The target is a DUF952 domain-containing protein from Bacteria candidate phyla.

Target sequence: MRTIIVTTTTDTWATAQKIGEYTQSTVDLRLEEVGFIHCTKPDQTVAMLNRRLKNRDDLLLLLVDVDKVVPEVKFEATQSGTPGLFPHIYGPLNVDAVYGTILPTKDSSGNFVASTVLSNL

Starting binder: LIERHERGEALTPEEIALLAGYYAARGEQQKAEAVLVRQAQFFDKWTPRGRQIFRQAVLAVIP

The two are predicted to dock like this:
Amino acid sequence: MRTIIVTTTTDTWATAQKIGEYTQSTVDLRLEEVGFIHCTKPDQTVAMLNRRLKNRDDLLLLLVDVDKVVPEVKFEATQSGTPGLFPHIYGPLNVDAVYGTILPTKDSSGNFVASTVLSNL
Amino acid sequence: LIERHERGEALTPEEIALLAGYYAARGEQQKAEAVLVRQAQFFDKWTPRGRQIFRQAVLAVIP
């Protein structure tokens, strides 16, 4: 099984489960506004959280099984200059592709740190 | 442009791309994204071309 991570909020995930699909791209931008859902590989996730989302306390990480995702998933280079290939989901994420969640945690300095689960994916 | 954004005024997609790009080039990631997020409230009012300009600005700022 290959896992990719969608970073969302607890409230957004609750709504997506009621509807049956997740339609944000980033925490604050809709799928329609961006054109795909931004994802990270497990080993890209903590760096992304600390670069972009360090000020948030409402985050939830979705553990997504790539093989169950209905829309096309592309691993693409960024146009922002960040190195590596990042997963992008080109359409609404079916919630049955999500097999687990992680509440990300911060150390005493406010930096997100990897959980054991995230580190072993 | 900065003052208009901070007052919550609608910017054109071209102006959004310039301002978000300015902050991104300075390494001010959170400010760059705040421009995109704040101005996205006007997304549904733009033409298809304007929407495409906005999406390109997002790609240039967010991995």

All structures here were computed, and each outcome reflects a prediction about the interface, not a measurement of affinity.

## Candidate 1: E33N and I62L

With E33N and I62L applied to the starting binder, the first template, the modelled interface deteriorated. In helix 3, binder E33 had formed a salt bridge with target R52, and neutral asparagine offered only a hydrogen bond. Near the binder's C-terminus, L62 kept isoleucine's contacts with target T26 and H38 but exchanged R52 for F36. Either edit could have been responsible, and neither was kept.

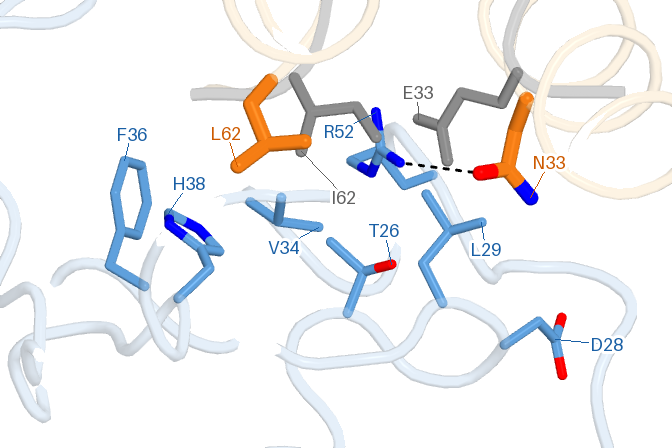
I62L and E33N near target T26, H38 and R52, with old side chains in gray, new ones in orange and target residues in blue. Throughout, dashed lines are the polar contacts of just the one model drawn; the text goes by what most predictions agree on, which may be fewer bonds.

## Candidate 2: L36Q and Q56F

The calculation strongly disfavored L36Q with Q56F. Binder L36 had only grazed target L29, as had binder Q56, in helix 4, with target Q79. The variant could not be placed confidently on the target, and those faint original contacts did not explain so large a loss.

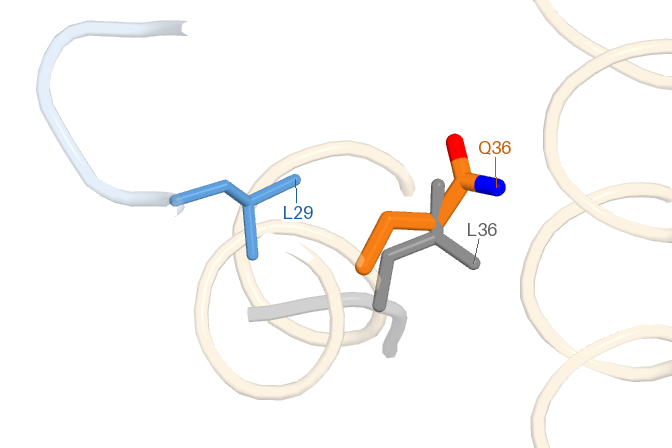
L36Q beside target L29, with the variant laid onto the template's pose.

## Candidate 3: Q30Y and R55K

Q30Y and R55K left the modelled interface essentially unchanged. Tyrosine reached further than the binder's glutamine, resting on target R52 and hydrogen bonding to the backbone of R52 and K54. In helix 4, lysine lay against target E33 and V34 but lacked arginine's hydrogen bond to the target E32 backbone. Gain and loss may have cancelled, and the template stayed.

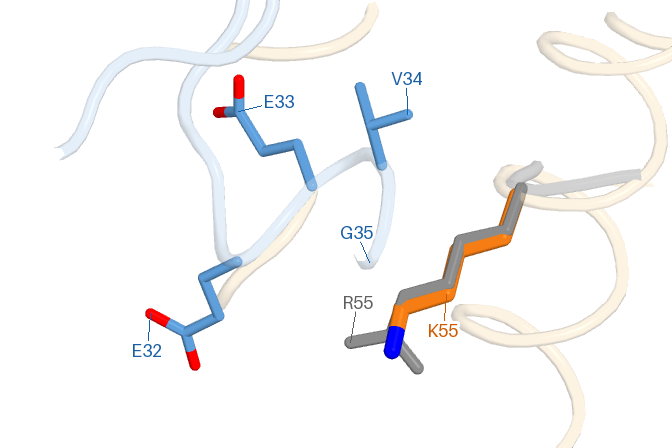
R55K alongside target E32, E33 and V34.

## Candidate 4: F43I and L59I

The calculation was indifferent to F43I with L59I, so neither was adopted. Binder F43 had covered target E32 and E33, while the smaller isoleucine reached only E33. I59 met target F36 and Q79 just as leucine had, suggesting room for either shape. A salt bridge from binder D44 to target R30 disappeared without an evident net cost.

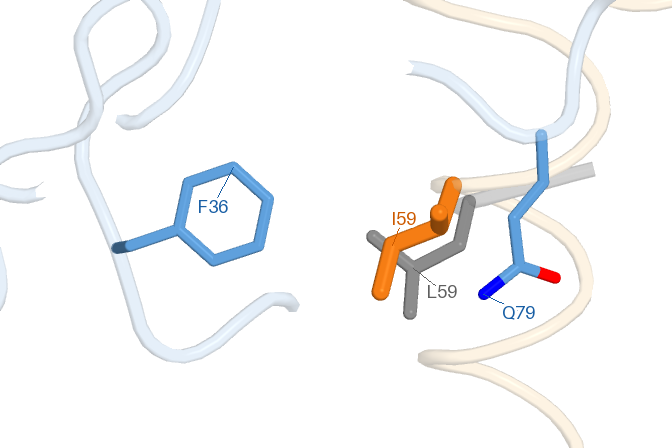
L59I next to target F36 and Q79.

## Candidate 5: E33F and F43Y

Combining E33F with F43Y made the modelled interface deteriorate sharply. Binder F33 abandoned target R52 and settled against T26. Y43 kept its contacts with target E32 and E33 and gained a hydrogen bond to the E32 backbone, while binder R55 lost its own bond there. Replacing a charged partner for R52 with a bulky ring seemed the more disruptive edit, but it was not tested alone.

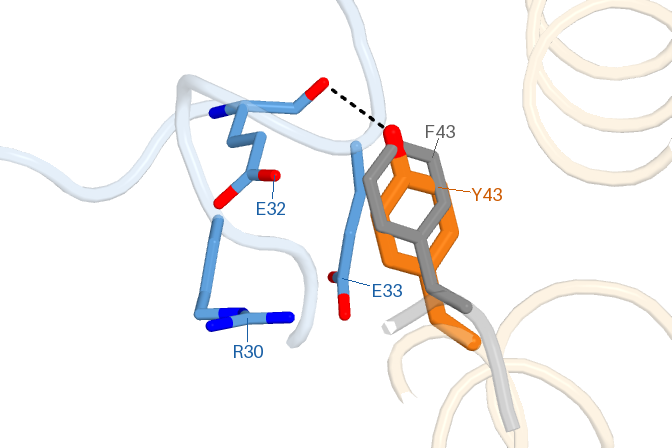
F43Y with target R30, E32 and E33.

## Candidate 6: E33F and F43G

E33F paired with F43G was heavily disfavored, and no reliable binding position emerged. The edits removed both the binder's salt bridge to target R52 and the ring that had lain over target E32 and E33. Glycine also tends to destabilize helices, so helix 3 itself may have suffered.

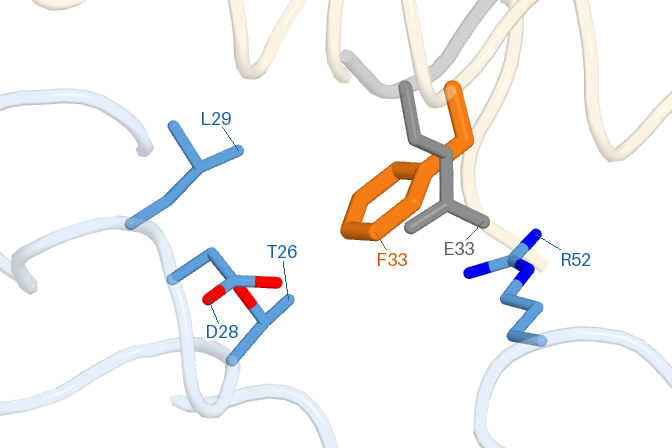
E33F near target T26, D28, L29 and R52.

## Candidate 7: E33M, V61M and P63D

With E33M, V61M and P63D, the modelled interface improved. The binder's terminal proline had rested on target T78 and T82, with a backbone hydrogen bond to H38. Aspartate instead formed salt bridges with target R51 and R52, hydrogen bonded to S80 and T82, contacted F86 and made a backbone hydrogen bond to H88. A carboxylate suits such a cluster of arginines and hydroxyl groups.

Binder M61 added a backbone hydrogen bond to target R52, while M33 gave up its salt bridge and only brushed target L29. The network around D63 plausibly outweighed that loss. All three edits entered the template.

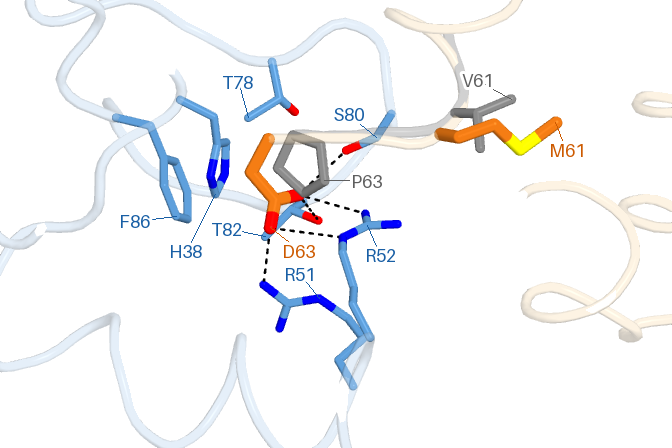
P63D and V61M among target R51, R52, S80, T82 and F86.

## Candidate 8: H5N and M61V

The calculation favored H5N with M61V, and this became the template. Binder position 5, in helix 1, had no lasting target contact as either residue. Restoring valine at 61 removed the backbone hydrogen bond to target R52, and binder D63 lost its bond to S80. Meanwhile, binder Q29 and Q30 settled against target R51 and R52, respectively. A small shift of helix 3 may have helped, though the contacts did not show which edit mattered.

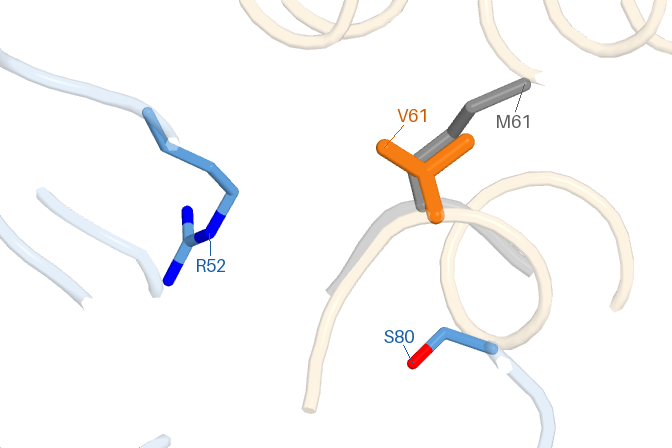
M61V beside target R52 and S80.

## Candidate 9: Q29E, Q30W and D44Y

A large deterioration of the modelled interface followed Q29E, Q30W and D44Y. Binder E29 gained a salt bridge with target R51, but W30, while still lying against R52, lost glutamine's hydrogen bond to target N55. Binder D44 had paired with target R30, despite sitting near the like-charged E32, and tyrosine made no stable contact at all. One new salt bridge was not enough to carry the combination.

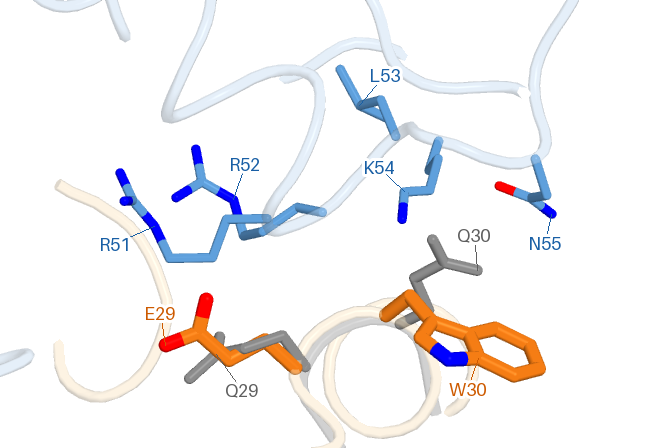
Q30W and Q29E facing target R51, R52 and N55.

## Candidate 10: R55L and Q56S

R55L and Q56S were strongly disfavored. Leucine lay against target E33 and V34 but could not reproduce arginine's hydrogen bond to the target E32 backbone, and serine lost a faint contact with target Q79. Lysine had also lacked that bond in candidate 3 without a net penalty, so positive charge near these glutamates may have mattered more. A contribution from Q56S could not be excluded.

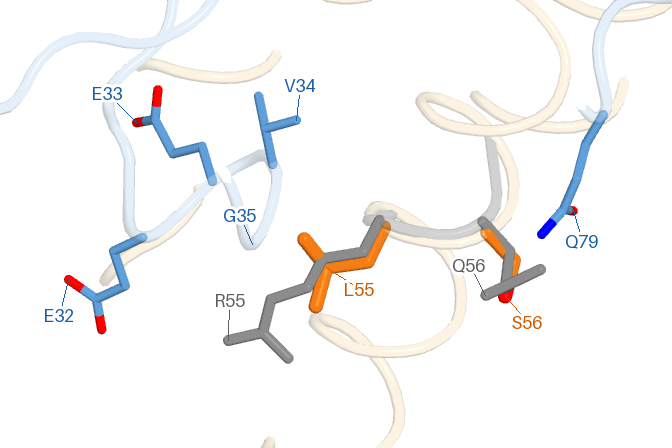
R55L and Q56S near target E32, E33, V34 and Q79.

## Candidate 11: Q30T and D44Y

The modelled interface deteriorated markedly with Q30T and D44Y. The shorter threonine lost the hydrogen bond to target N55 and scarcely reached R51 and R52, while Y44 again found nothing to replace the salt bridge with target R30. Both candidates carrying D44Y fared badly, but both also replaced binder Q30, so the cause remained shared or unresolved.

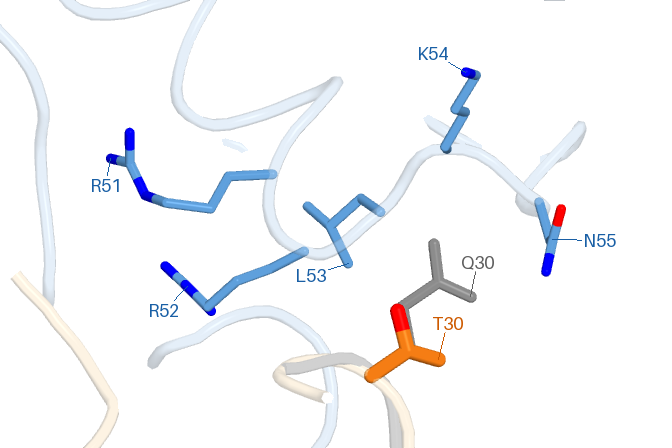
Q30T near target R51, R52 and N55.

## Candidate 12: M33E and L59E

M33E together with L59E improved the modelled interface, and both were carried forward. Methionine had made only glancing contacts, whereas the restored binder E33 regained its salt bridge with target R52. Binder E59 still lay against target F36, as leucine had, and added a hydrogen bond to Q79. Glutamate could serve both neighbors, with its carbon chain against the ring and its carboxylate meeting the amide. Binder D63 also recovered its bond to target S80, although binder Q30 lost its hold on R52 and N55.

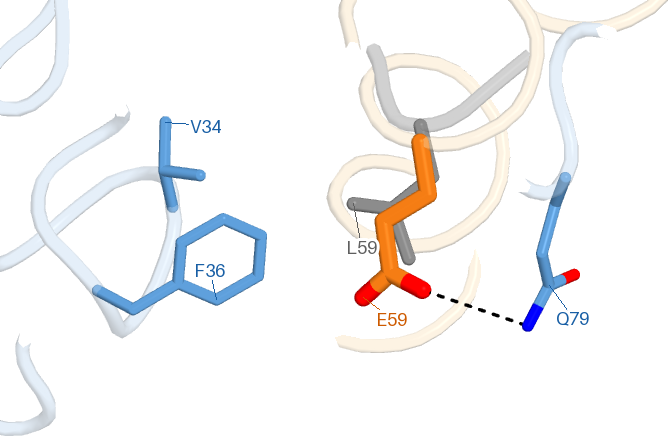
L59E with target V34, F36 and Q79.

## Candidate 13: Q30S, V37M and I62H

The calculation came out firmly against Q30S, V37M and I62H. Serine lost what little contact binder Q30 had, and M37 touched target D28 but no longer L29, which valine had covered. H62 hydrogen bonded to target R52 and S80, the latter through its backbone, but left H38. Next door, binder D63 lost its packing on target T82 and its backbone bond to H88. The new polar contacts may have come at the expense of nonpolar fit and a well-seated terminus.

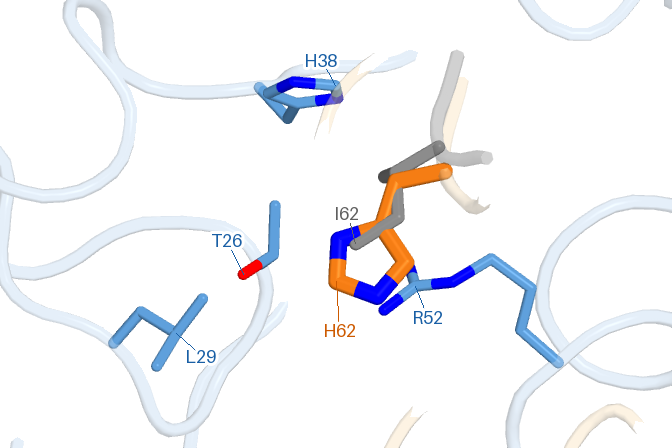
I62H among target T26, L29, H38 and R52.

## Candidate 14: L18R, Q29Y and L36F

L18R, Q29Y and L36F made no appreciable difference to the calculation, and the template stood. Binder position 18, in helix 2, stayed clear of the target. Y29 leaned on target R51 where glutamine had met R52. F36 on the binder pressed more fully against target L29 than leucine had, but binder V58 lost contact with that same residue. The larger rings seemed mainly to redistribute the packing.

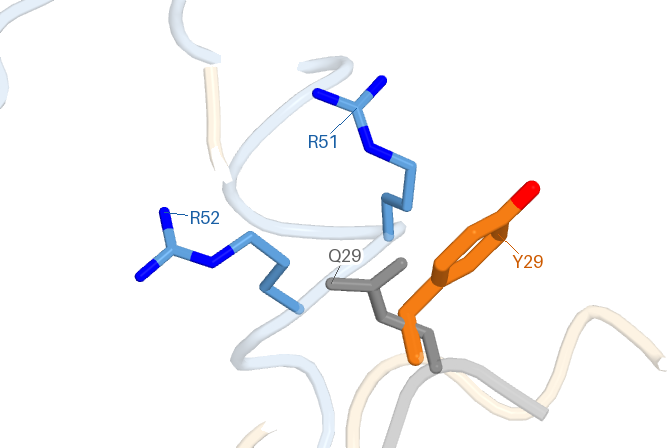
Q29Y beside target R51 and R52.

## Candidate 15: V37F and A40R

With V37F and A40R, the modelled interface deteriorated severely and the binder's placement became uncertain. Binder V37 had fitted against target D28 and L29, and A40 had lightly touched target L29 and E33. Enlarging two side chains about one helical turn apart may have crowded this face of helix 3.

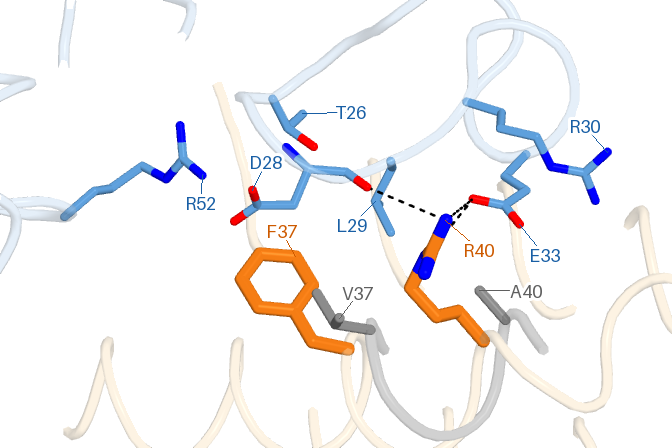
A40R and V37F near target D28, L29, R30 and E33.

## Candidate 16: F43G and I62L

F43G with I62L was disfavored. Glycine gave up the binder's contacts with target E32 and E33, and L62 kept target H38 and R52 but lost T26. Binder E33 also stopped packing against R52. Reduced packing at both sites offered a likely explanation, though their contributions could not be separated.

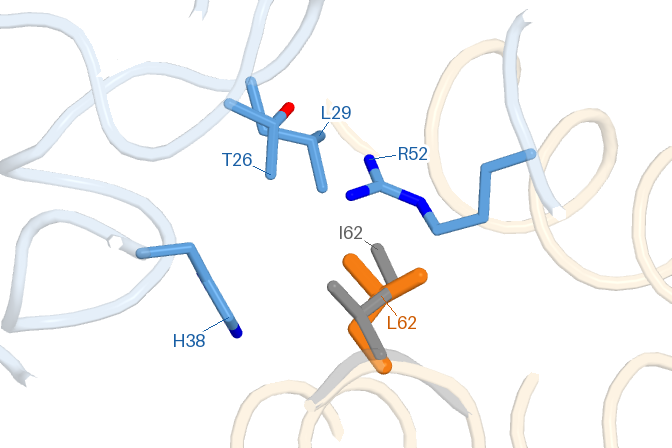
I62L with target T26, L29, H38 and R52.

## Candidate 17: E33F and F43G

Applied to the current template, E33F and F43G were again strongly disfavored. The binder moved to a different pose, with F33 against target Y99 and G100 and G43 just skimming target T116. Even with D63 and E59 present, it did not hold its site once the salt bridge to target R52 and the ring over target E32 and E33 were gone.

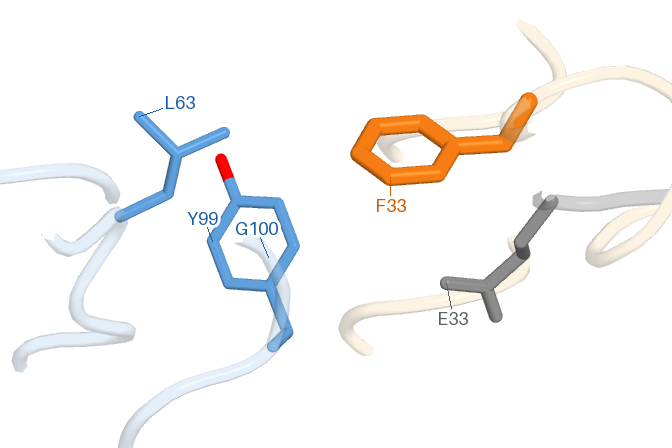
E33F near target L63, Y99 and G100, with the old binder laid onto the new pose.

## What the predictions favor

The best design was candidate 12, which differed from the start by H5N, L59E and P63D. Its modelled interface was greatly improved and confidently predicted.

Final binder: LIERNERGEALTPEEIALLAGYYAARGEQQKAEAVLVRQAQFFDKWTPRGRQIFRQAVEAVID

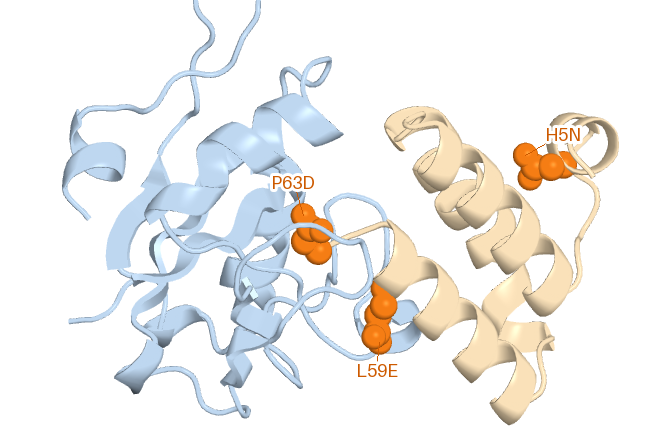
The final complex, with the target in pale blue, the binder in pale orange and side chains that differ from the start as orange spheres.

The predictions favored acidic partners for the target's arginines. In the final model, binder E33 paired with target R52, while binder D63 paired with R51 and hydrogen bonded to S80, T82 and H88. Glutamate at binder position 59 suited target F36 and Q79. Facing target E32 and E33, the predictions leaned toward a positive side chain at binder position 55 and a substantial hydrophobic one at 43.

Compact, branched side chains supplied much of the remaining fit: binder V37 against target D28 and L29, V58 against L29 and V34, and I62 against T26, H38 and R52.

The calculation disfavored combinations with phenylalanine at binder position 33, added bulk at 37 and 40, glycine at 43, tyrosine at 44, leucine at 55, or leucine or histidine at 62. It also went against L36Q with Q56F. Every candidate carried several edits, so these preferences are inferences about individual positions, with the most support for acidic contacts to target R51 and R52 surrounded by close, uncrowded packing.